# Tuning a nanobody against a Pseudomonas PAS domain protein

The target is a PAS domain S-box-containing protein from Pseudomonas: MFNKALKSELMARTAELATYKGLVGALERSMAVVEFSPDGKVLRANENFLSTMGYRADQLAGLSHRDFCTSALAGSAEYREFWNQLRAGQFVSGTFQRVGGQGQHIWLEASYNPVKDENGRVVKVVKYALDVTAKVASEAETRGRLAALDRAMAVIEFDLGGNVLTANDSSRS

The starting nanobody, numbered sequentially rather than by an antibody scheme: QVQLVESGGGLVQAEGSLRLSCLVSGDDISDHHVGWYRQAPGKQREFVARIGFSGVKFYADSVRGRFTISKDNSKKTLYLQMGSLQPEDTAVYYCRLDEYGDYWGQGTQVTVSS

The two are predicted to dock like this:
Amino acid sequence: MFNKALKSELMARTAELATYKGLVGALERSMAVVEFSPDGKVLRANENFLSTMGYRADQLAGLSHRDFCTSALAGSAEYREFWNQLRAGQFVSGTFQRVGGQGQHIWLEASYNPVKDENGRVVKVVKYALDVTAKVASEAETRGRLAALDRAMAVIEFDLGGNVLTANDSSRS
Amino acid sequence: QVQLVESGGGLVQAEGSLRLSCLVSGDDISDHHVGWYRQAPGKQREFVARIGFSGVKFYADSVRGRFTISKDNSKKTLYLQMGSLQPEDTAVYYCRLDEYGDYWGQGTQVTVSS
């Protein structure tokens, strides 16, 4: 009888769906998530994305991925190629400088993941991102301090035993 | 070099209105994020309003419902219509062309008397 086989199939599919929902939920709790149409329109975003970017939920209607990008990037051939790659189904990842709702600059470590339908066509792009703005700012500050210290005094390297390993070339001038 | 010239400030009574203008030269405002900022004496410069590439408008909570940002790309001019003005709106108002920017104007003073 087809009824018992159908019930078993439904139970298996239901369990599989619950597993996928759990995995997605774990990522949604920890990461900024935004979905785009293939032409770059915002389809939805989670609370982490809204908070990170400084947007309210009622501001998402009408937004495009261009609205999150700097003017220089949005006008570039590189930007057009980026979207061509996504529409072709190619995964793209990196560290990206973006523009928040109040014009603030935000650094995101992110991946763009095209989602295909059953016919192999890209129907949306899911972005997962982490805000690394504080990390980028901290690294720039540390680099500036180290450069200033190097200019002001000779740098002497020590091994774990306290012995001198190197000196910079401040002594040459 | 991009130059920004703000105008339209002045002294106005509480609940009054003003319209600020920002004329941009040396670039095309259609290619940039554009917005208004303000700085009261002794305070840091703060965000007021912005227009994104898709024409979506953003406002600081303190001005939403009272101020309206707009632009005219053909005139290279950004506007801020300020209504229901209060003494706490007293500040020098600056337009901004680019979020990378050091594209600040010289500012226009708005003073709201109680």
């Amino acid at each position: 009888m087809f009824n018992k086989a159908l019930k078993s199939e439904l139970m298996a599919r239901t369990a599989e769906l619950a597993t996928y929902k759990g995995l997605v939920g774990a990522l949604e709790r920890s990461m900024a998530v935004v979905e785009f149409s293939p032409d770059g329109k915002v389809l939805r975003a989670n609370e982490n994305f809204l908070s990170t970017m400084g947007y309210r939920a009622d501001q998402l209607a009408g937004l495009s991925h261009r609205d999150f990008c700097t003017s220089a990037l949005a006008g570039s051939a590189e930007y057009r190629e980026f979207w061509n790659q996504l529409r072709a189904g190619q995964f793209v990842s990196g560290t990206f400088q973006r523009v928040g709702g109040q014009g603030q600059h935000i650094w995101l470590e992110a991946s763009y993941n095209p989602v295909k339908d059953e016919n192999g066509r890209v129907v949306k792009v899911v972005k997962y991102a982490l805000d690394v703005t504080a990390k980028v700012a901290s690294e720039a500050e540390t680099r500036g301090r180290l450069a200033a210290l190097d200019r002001a005094m000779a740098v002497i390297e020590f091994d774990l035993g306290g012995n001198v390993l190197t000196a910079n070339d401040s002594s040459r001038s | 070099q991009v130059q920004l010239v703000e105008s339209g400030g002045g002294l106005v009574q509480a609940e009054g209105s003003l319209r600020l203008s920002c004329l941009v030269s040396g670039d095309d405002i259609s290619d940039h994020h554009v917005g208004w900022y303000r700085q009261a004496p002794g305070k840091q410069r703060e965000f007021v309003a912005r227009i994104g590439f898709s024409g979506v408008k953003f406002y600081a909570d303190s001005v939403r419902g009272r101020f309206t940002i707009s632009k005219d790309n053909s005139k290279k001019t950004l506007y801020l219509q300020m209504g229901s003005l209060q003494p706490e709106d007293t500040a020098v108002y600056y337009c901004r062309l680019d979020e990378y920017g050091d594209y600040w104007g010289q500012g226009t003073q708005v003073t709201v008397s109680s």

All structures and binding effects here are model predictions, so experiments might show something different.

## CDR2 and CDR1 around target D67

How should G52->V rank against the starting nanobody? Far above it in predicted binding. The CDR2 glycine only grazes target D67, whereas valine packs against it. Its small branched side chain probably fills spare room and may steady the loop. The gain comes even though binder Y37 loses its hydrogen bond to target Q102, and binder R50 loses its bond to target Y55 and its packing on target G101. This mutant becomes the template, the design that further mutations build on.

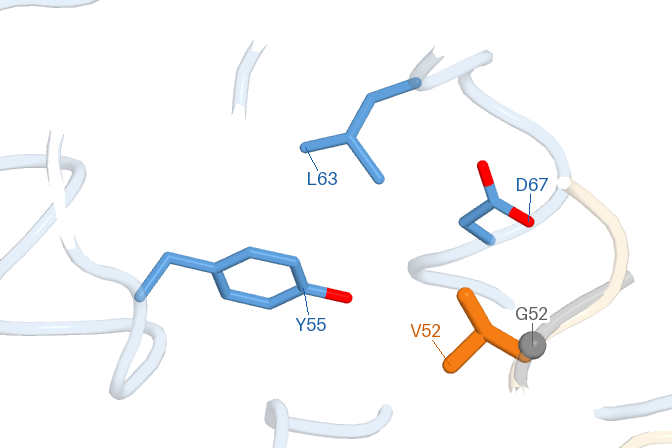
G52->V near target Y55, L63 and D67, with the old side chain gray, the new one orange and target residues blue. These views use one predicted model apiece and draw its polar contacts as dashes; the discussion ignores those that don't recur across predictions.

Does H33->D make the binder less effective? Yes, it is predicted to bind far less well. The CDR1 histidine rests against target D67 and hydrogen-bonds to the backbone of target C69. Aspartate does neither, merely brushing target S71 and V99. It is probably too short for the job, and its negative charge may be unwelcome near target D67.

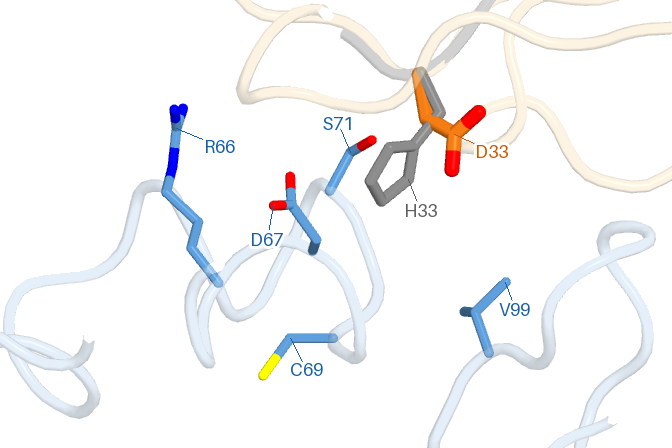
H33->D near target D67, C69, S71 and V99.

## CDR3 and the CDR2 face

Does D98->R with Y100->W hurt or help? It hurts predicted binding. Arginine skims target S71 just as aspartate does, while tryptophan trades tyrosine's light touch on target A72 for packing against target T70, Q97 and H105. Binder R50 also gains contact with target Q102. The added contacts do not explain the decline, and neither CDR3 mutation can be singled out.

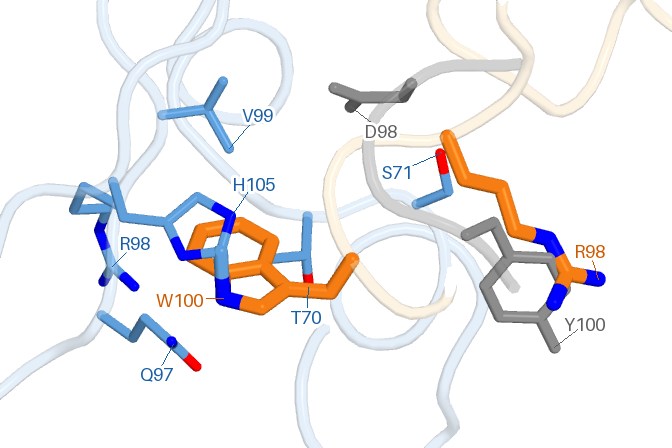
D98->R and Y100->W near target T70, S71, Q97 and H105, with the old binder laid onto the new pose.

What is the impact of F53->Y with F58->W? Predicted binding strength drops sharply. In CDR2, F53 lies against target R66, D67, S71 and A74, but tyrosine retains only the R66 packing and the backbone hydrogen bond to D67. Tryptophan at 58 keeps target Q59 and exchanges target Y55 and G101 for R56. Either enlarged ring may fit this surface poorly.

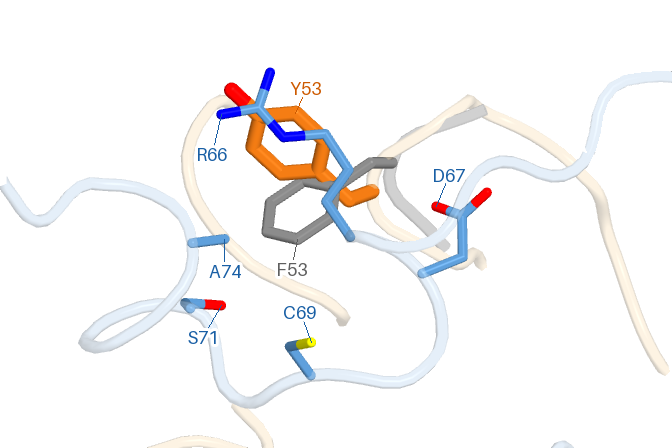
F53->Y near target R66, D67, S71 and A74.

What's the verdict on V56->T? Indifferent, with no real change in predicted binding. This CDR2 valine packs against target L63, while the similarly sized but more polar threonine leans on target Q59. One contact may compensate for the other. The template keeps valine.

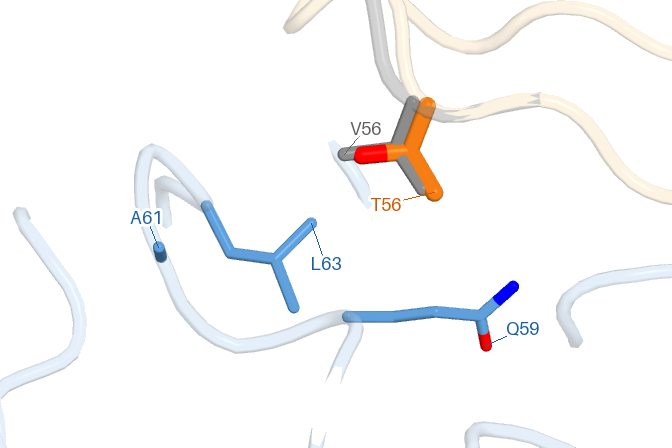
V56->T near target Q59, A61 and L63.

Where does F53->L with D98->S rank against the template? About level in predicted binding. Leucine preserves the backbone hydrogen bond to target D67 but gives up the ring's packing, and serine loses aspartate's faint contact with target S71. Elsewhere, binder Y37 and R50 engage target Q102, while binder F58 leaves target G101. These shifts may cancel out, and neither mutation is kept.

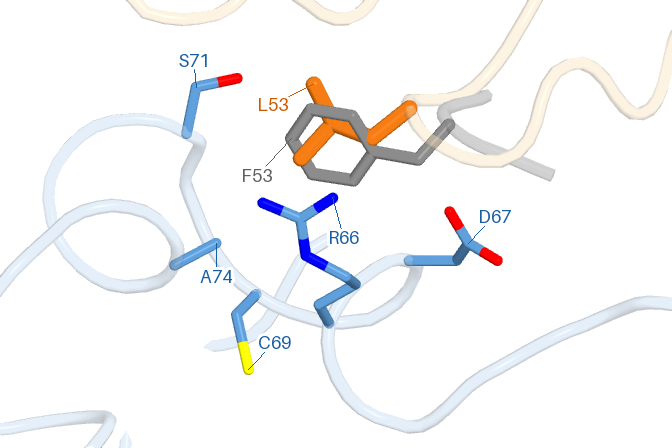
F53->L near target R66, D67, S71 and A74.

Does F53->L with Y100->N make the binder less effective? No, it is predicted to be more effective. Leucine again sheds the ring's packing and keeps the backbone bond. In CDR3, asparagine brushes target T70 as well as the A72 that tyrosine grazes. The shifts at target Q102 and G101 recur, and binder V56 adds packing on target G62.

The contrast with the previous mutant hints that Y100->N helps, but D98->S could have masked a benefit from leucine there, so the credit stays open. Both F53->L and Y100->N enter the template.

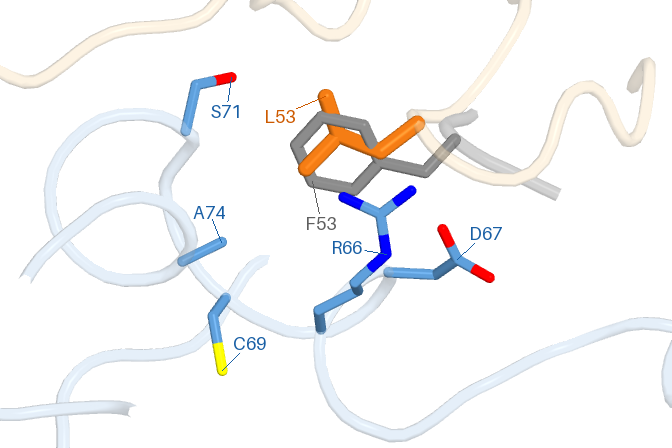
F53->L beside target R66, D67, C69, S71 and A74.

Does S54->I with D102->W hurt or help? It hurts predicted binding badly. In the template, S54 in CDR2 hydrogen-bonds to target D67 through both backbone and hydroxyl, while D102 in CDR3 hardly reaches target H105. The mutant cannot be placed reliably on the target, so its contacts are unknown. Losing the hydroxyl is one plausible cost, and accommodating a bulky tryptophan is another.

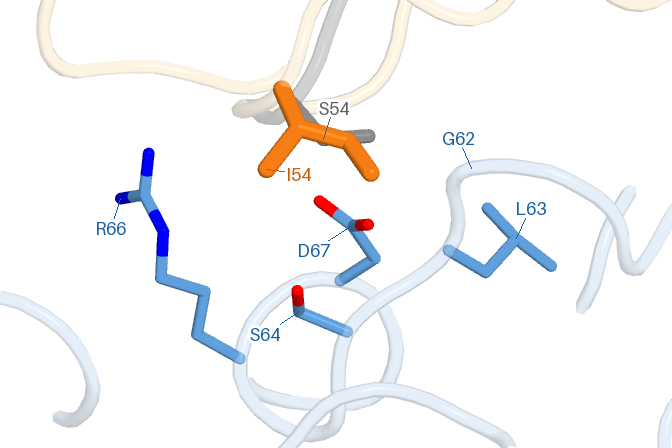
S54->I near target G62, L63 and D67, with the mutant laid onto the earlier design's pose.

## CDR2 along target Y55 to D67

What does L53->E do to binding strength? The prediction is a steep decrease. Glutamate forms a salt bridge with target R66, but leucine's backbone hydrogen bond to target D67 disappears. Binder D61 also loses its salt bridge to target R56, and packing on target Q102 and L63 is reduced, though binder F58 regains target G101. An attractive charge pair seems unable to repay the disruption, perhaps because acidic target D67 sits next door.

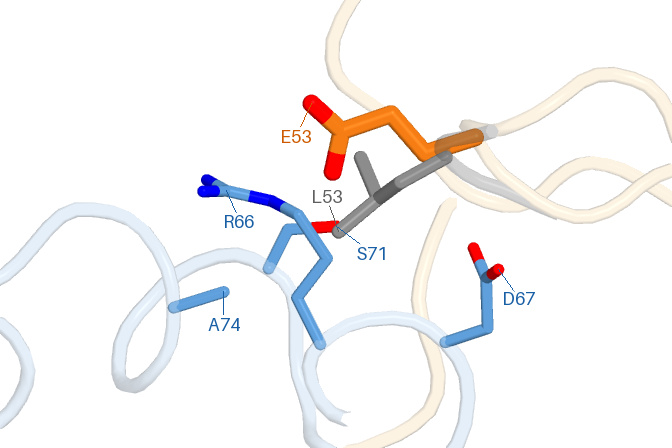
L53->E near target R66, D67, S71 and A74.

What's the verdict on S54->I with F58->L? Unfavorable, with weaker binding predicted. Isoleucine keeps the backbone bond to target D67 but replaces serine's side-chain hydrogen bond with packing, probably a poor trade beside a carboxylate. Leucine at 58 holds target Y55 and Q59 and moves from target L63 to G101, while binder L53 gains packing on target R66 and S71. This mutant alone cannot separate the two effects.

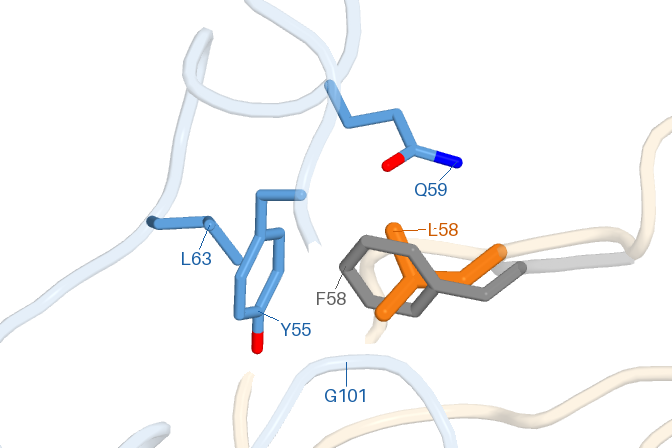
F58->L near target Y55, Q59, L63 and G101.

How should L53->K rank against the template? Far below it in predicted binding. Lysine loses the backbone hydrogen bond to target D67 and only grazes that residue, although binder F58 picks up target G101. Both charges fare badly at position 53 and both lose the same bond, which suggests that seating the backbone matters more here than matching a nearby charge.

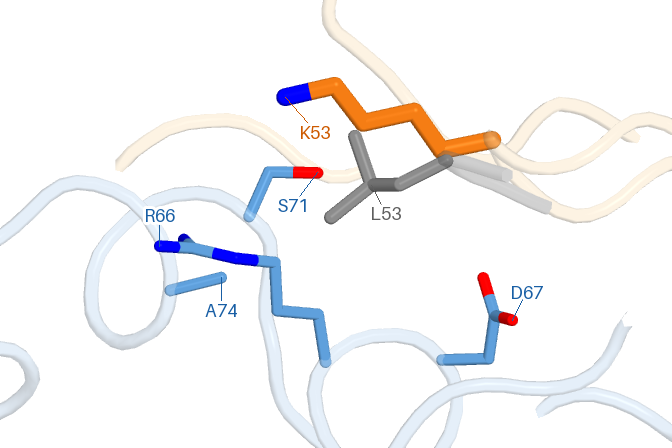
L53->K near target R66, D67, S71 and A74.

Does R50->K with V56->P make the binder less effective? Yes, its modelled binding is weaker. Like arginine, lysine hydrogen-bonds to the backbone of target G100 and G101. It adds a bond to target Y55, but its packing moves from target Q102 and G103 to G101. Proline keeps valine's contacts with target G62 and L63. Arginine's broad, flat tip may suit the target loop better, or proline may strain CDR2.

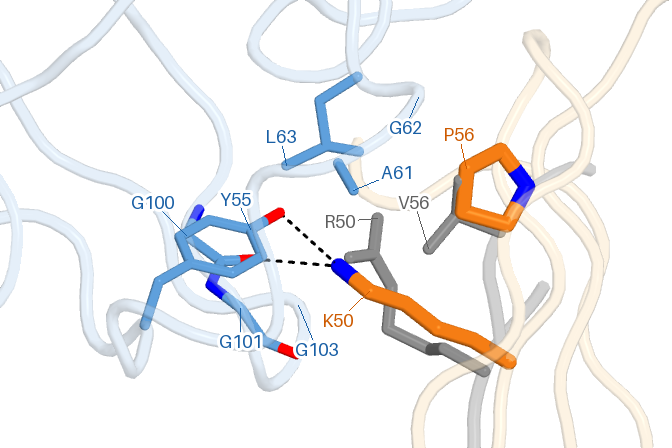
R50->K and V56->P near target Y55, G62, L63, G100, G101 and G103.

Does L53->I with S54->K hurt or help? It hurts predicted binding greatly. Isoleucine settles against target S71 and lysine against target D67, but both positions lose their hydrogen bonds to D67, and no salt bridge replaces them. Binder V56 also leaves target G62, while binder N100 packs against target A72. The lost hydrogen bonding is the likely cost, whichever mutation causes it.

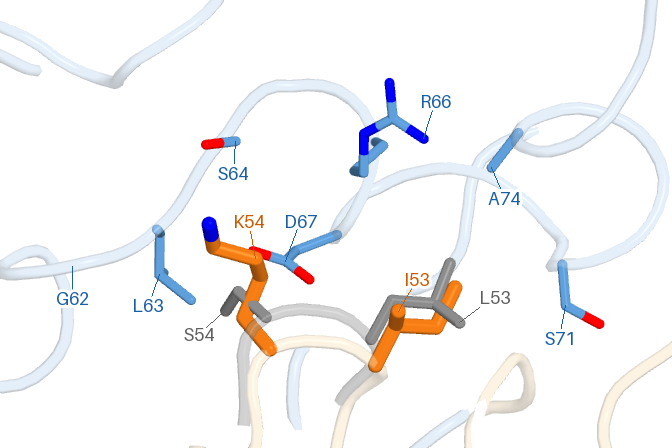
L53->I and S54->K near target G62, R66, D67 and S71.

## The loops near target S71 and the patch at target Y55

What is the impact of H33->Q with binder G101->D? Computed binding strength decreases. Glutamine keeps the hydrogen bond to target C69, but lacks histidine's packing on target D67 and its backbone bond to target S71. Position 101 in CDR3 makes no lasting contact before or after. Nearby, binder R96 loses its bond to target G103, binder D98 switches from backbone to side chain in bonding target S71, and binder E99 gains packing on target T70 and V99. Either mutation could drive the decline.

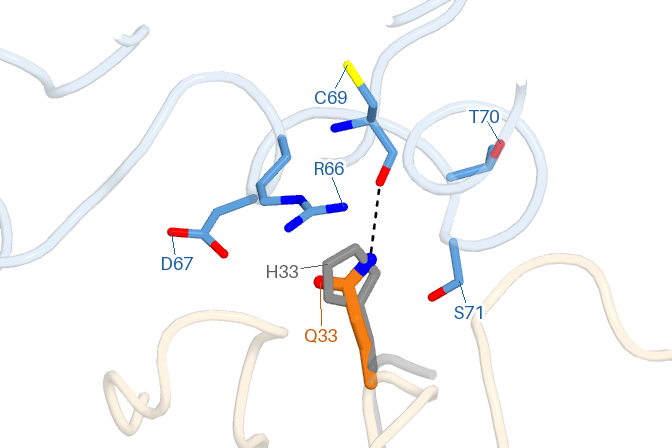
H33->Q near target D67, C69, T70 and S71.

What's the verdict on H33->Q with F58->Y? Unfavorable, with much weaker binding predicted. Glutamine keeps the bonds to target C69 and S71, and swaps packing on target D67 for a bond to its backbone. Tyrosine keeps phenylalanine's packing and adds a bond to the backbone of target Q59. Extra hydrogen bonds need not help, since polar groups must shed water to form them. Every replacement of H33 loses the D67 packing, a plausible shared cost, though tyrosine may contribute too.

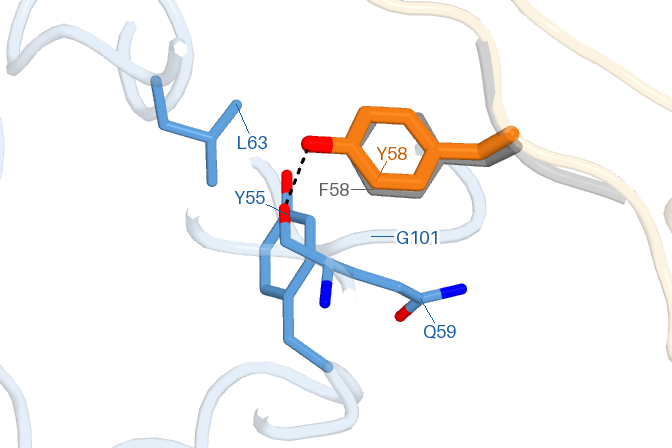
F58->Y near target Y55, Q59, L63 and G101.

Where does F58->L with E99->Y rank against the template? Above it in predicted binding. Leucine keeps target Y55 and Q59 and trades target L63 for G101. In CDR3, tyrosine lightly touches target T70, S71 and A72, where glutamate has no stable contact. Binder D98 gains hydrogen bonds to target S71, and binder L53 now packs against target R66.

The benefit may be partly indirect, and neither mutation is isolated. Leucine's presence here does make S54->I the likelier culprit in their earlier pairing. F58->L and E99->Y both join the template.

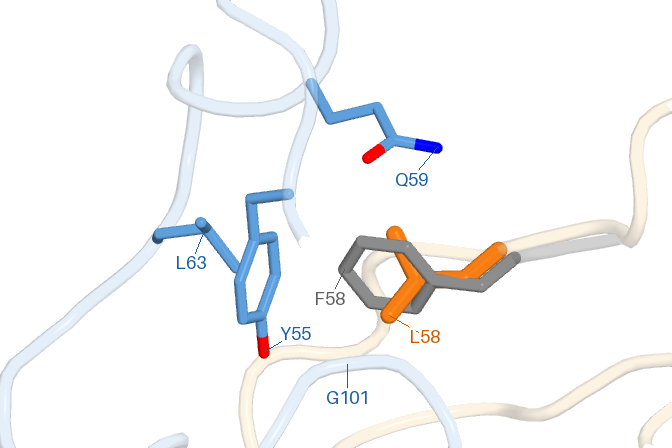
F58->L beside target Y55, Q59, L63 and G101.

Does S54->V with D98->M make the binder less effective? Yes, it is predicted to bind far less well. Valine packs against target D67 but loses serine's side-chain bonds to target G62 and D67. Methionine reaches target V99 and H105 but loses aspartate's side-chain bonds to target S71. Elsewhere, binder R64 gains a salt bridge to target D58, and binder R96 stops packing on target G103. Both mutations swap polar contacts for greasy ones, apparently a bad exchange at one site or both.

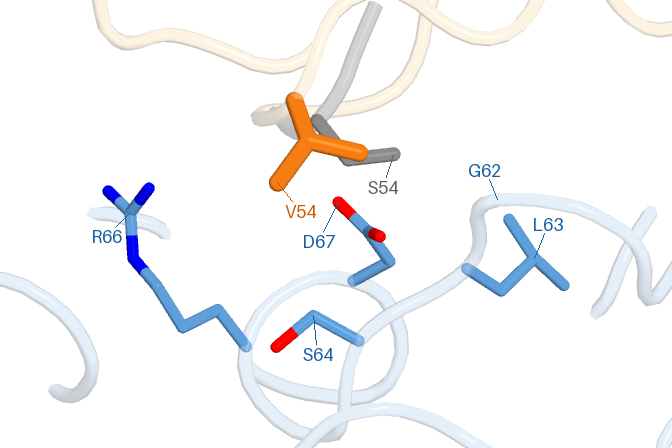
S54->V near target G62, L63 and D67.

## The whole interface

The best design carries G52->V, F53->L, F58->L, E99->Y and Y100->N. Its interface is modelled with confidence, and it is predicted to bind far better than the starting nanobody.

Its sequence is: QVQLVESGGGLVQAEGSLRLSCLVSGDDISDHHVGWYRQAPGKQREFVARIVLSGVKLYADSVRGRFTISKDNSKKTLYLQMGSLQPEDTAVYYCRLDYNGDYWGQGTQVTVSS

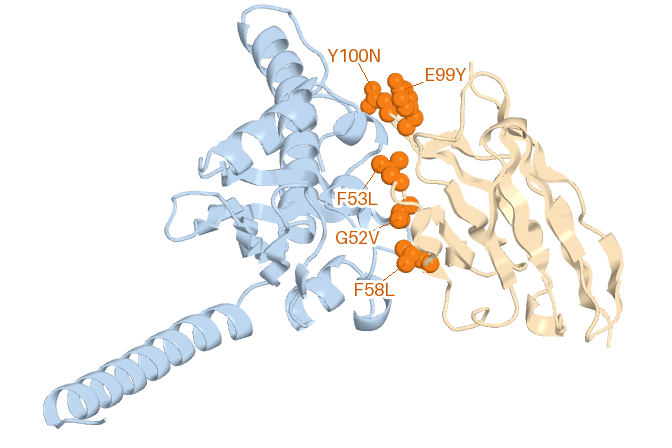
The final complex, with the target pale blue, the binder pale orange and side chains that differ from the start as orange spheres.

The predictions favor a binder built around target D67. That means a compact valine at binder position 52, the only gain traced to a single mutation, and a histidine at 33 that packs on target D67 while bonding to target C69. Position 54 suits serine, with its small size and hydroxyl. Position 53 suits leucine or phenylalanine, with its backbone bond to target D67 intact.

Around that center, the favored design holds the target's G100 to G103 loop with binder R50, supported by Y37, F47 and R96. Leucine at binder position 58 covers target Y55 and Q59, position 56 accepts valine or threonine, and binder D98 hydrogen-bonds to target S71. Binder Y99 and N100 each arrive with another mutation, so their own value is uncertain.

The predictions argue against a charge at binder position 53, replacing H33, or putting larger or hydrophobic side chains at 54, and bigger rings at 53 and 58 appear only in weaker mutants. Several of these warnings rest on paired mutations, but they share a lesson: on this target, new contacts are not predicted to make up for broken hydrogen bonds to D67.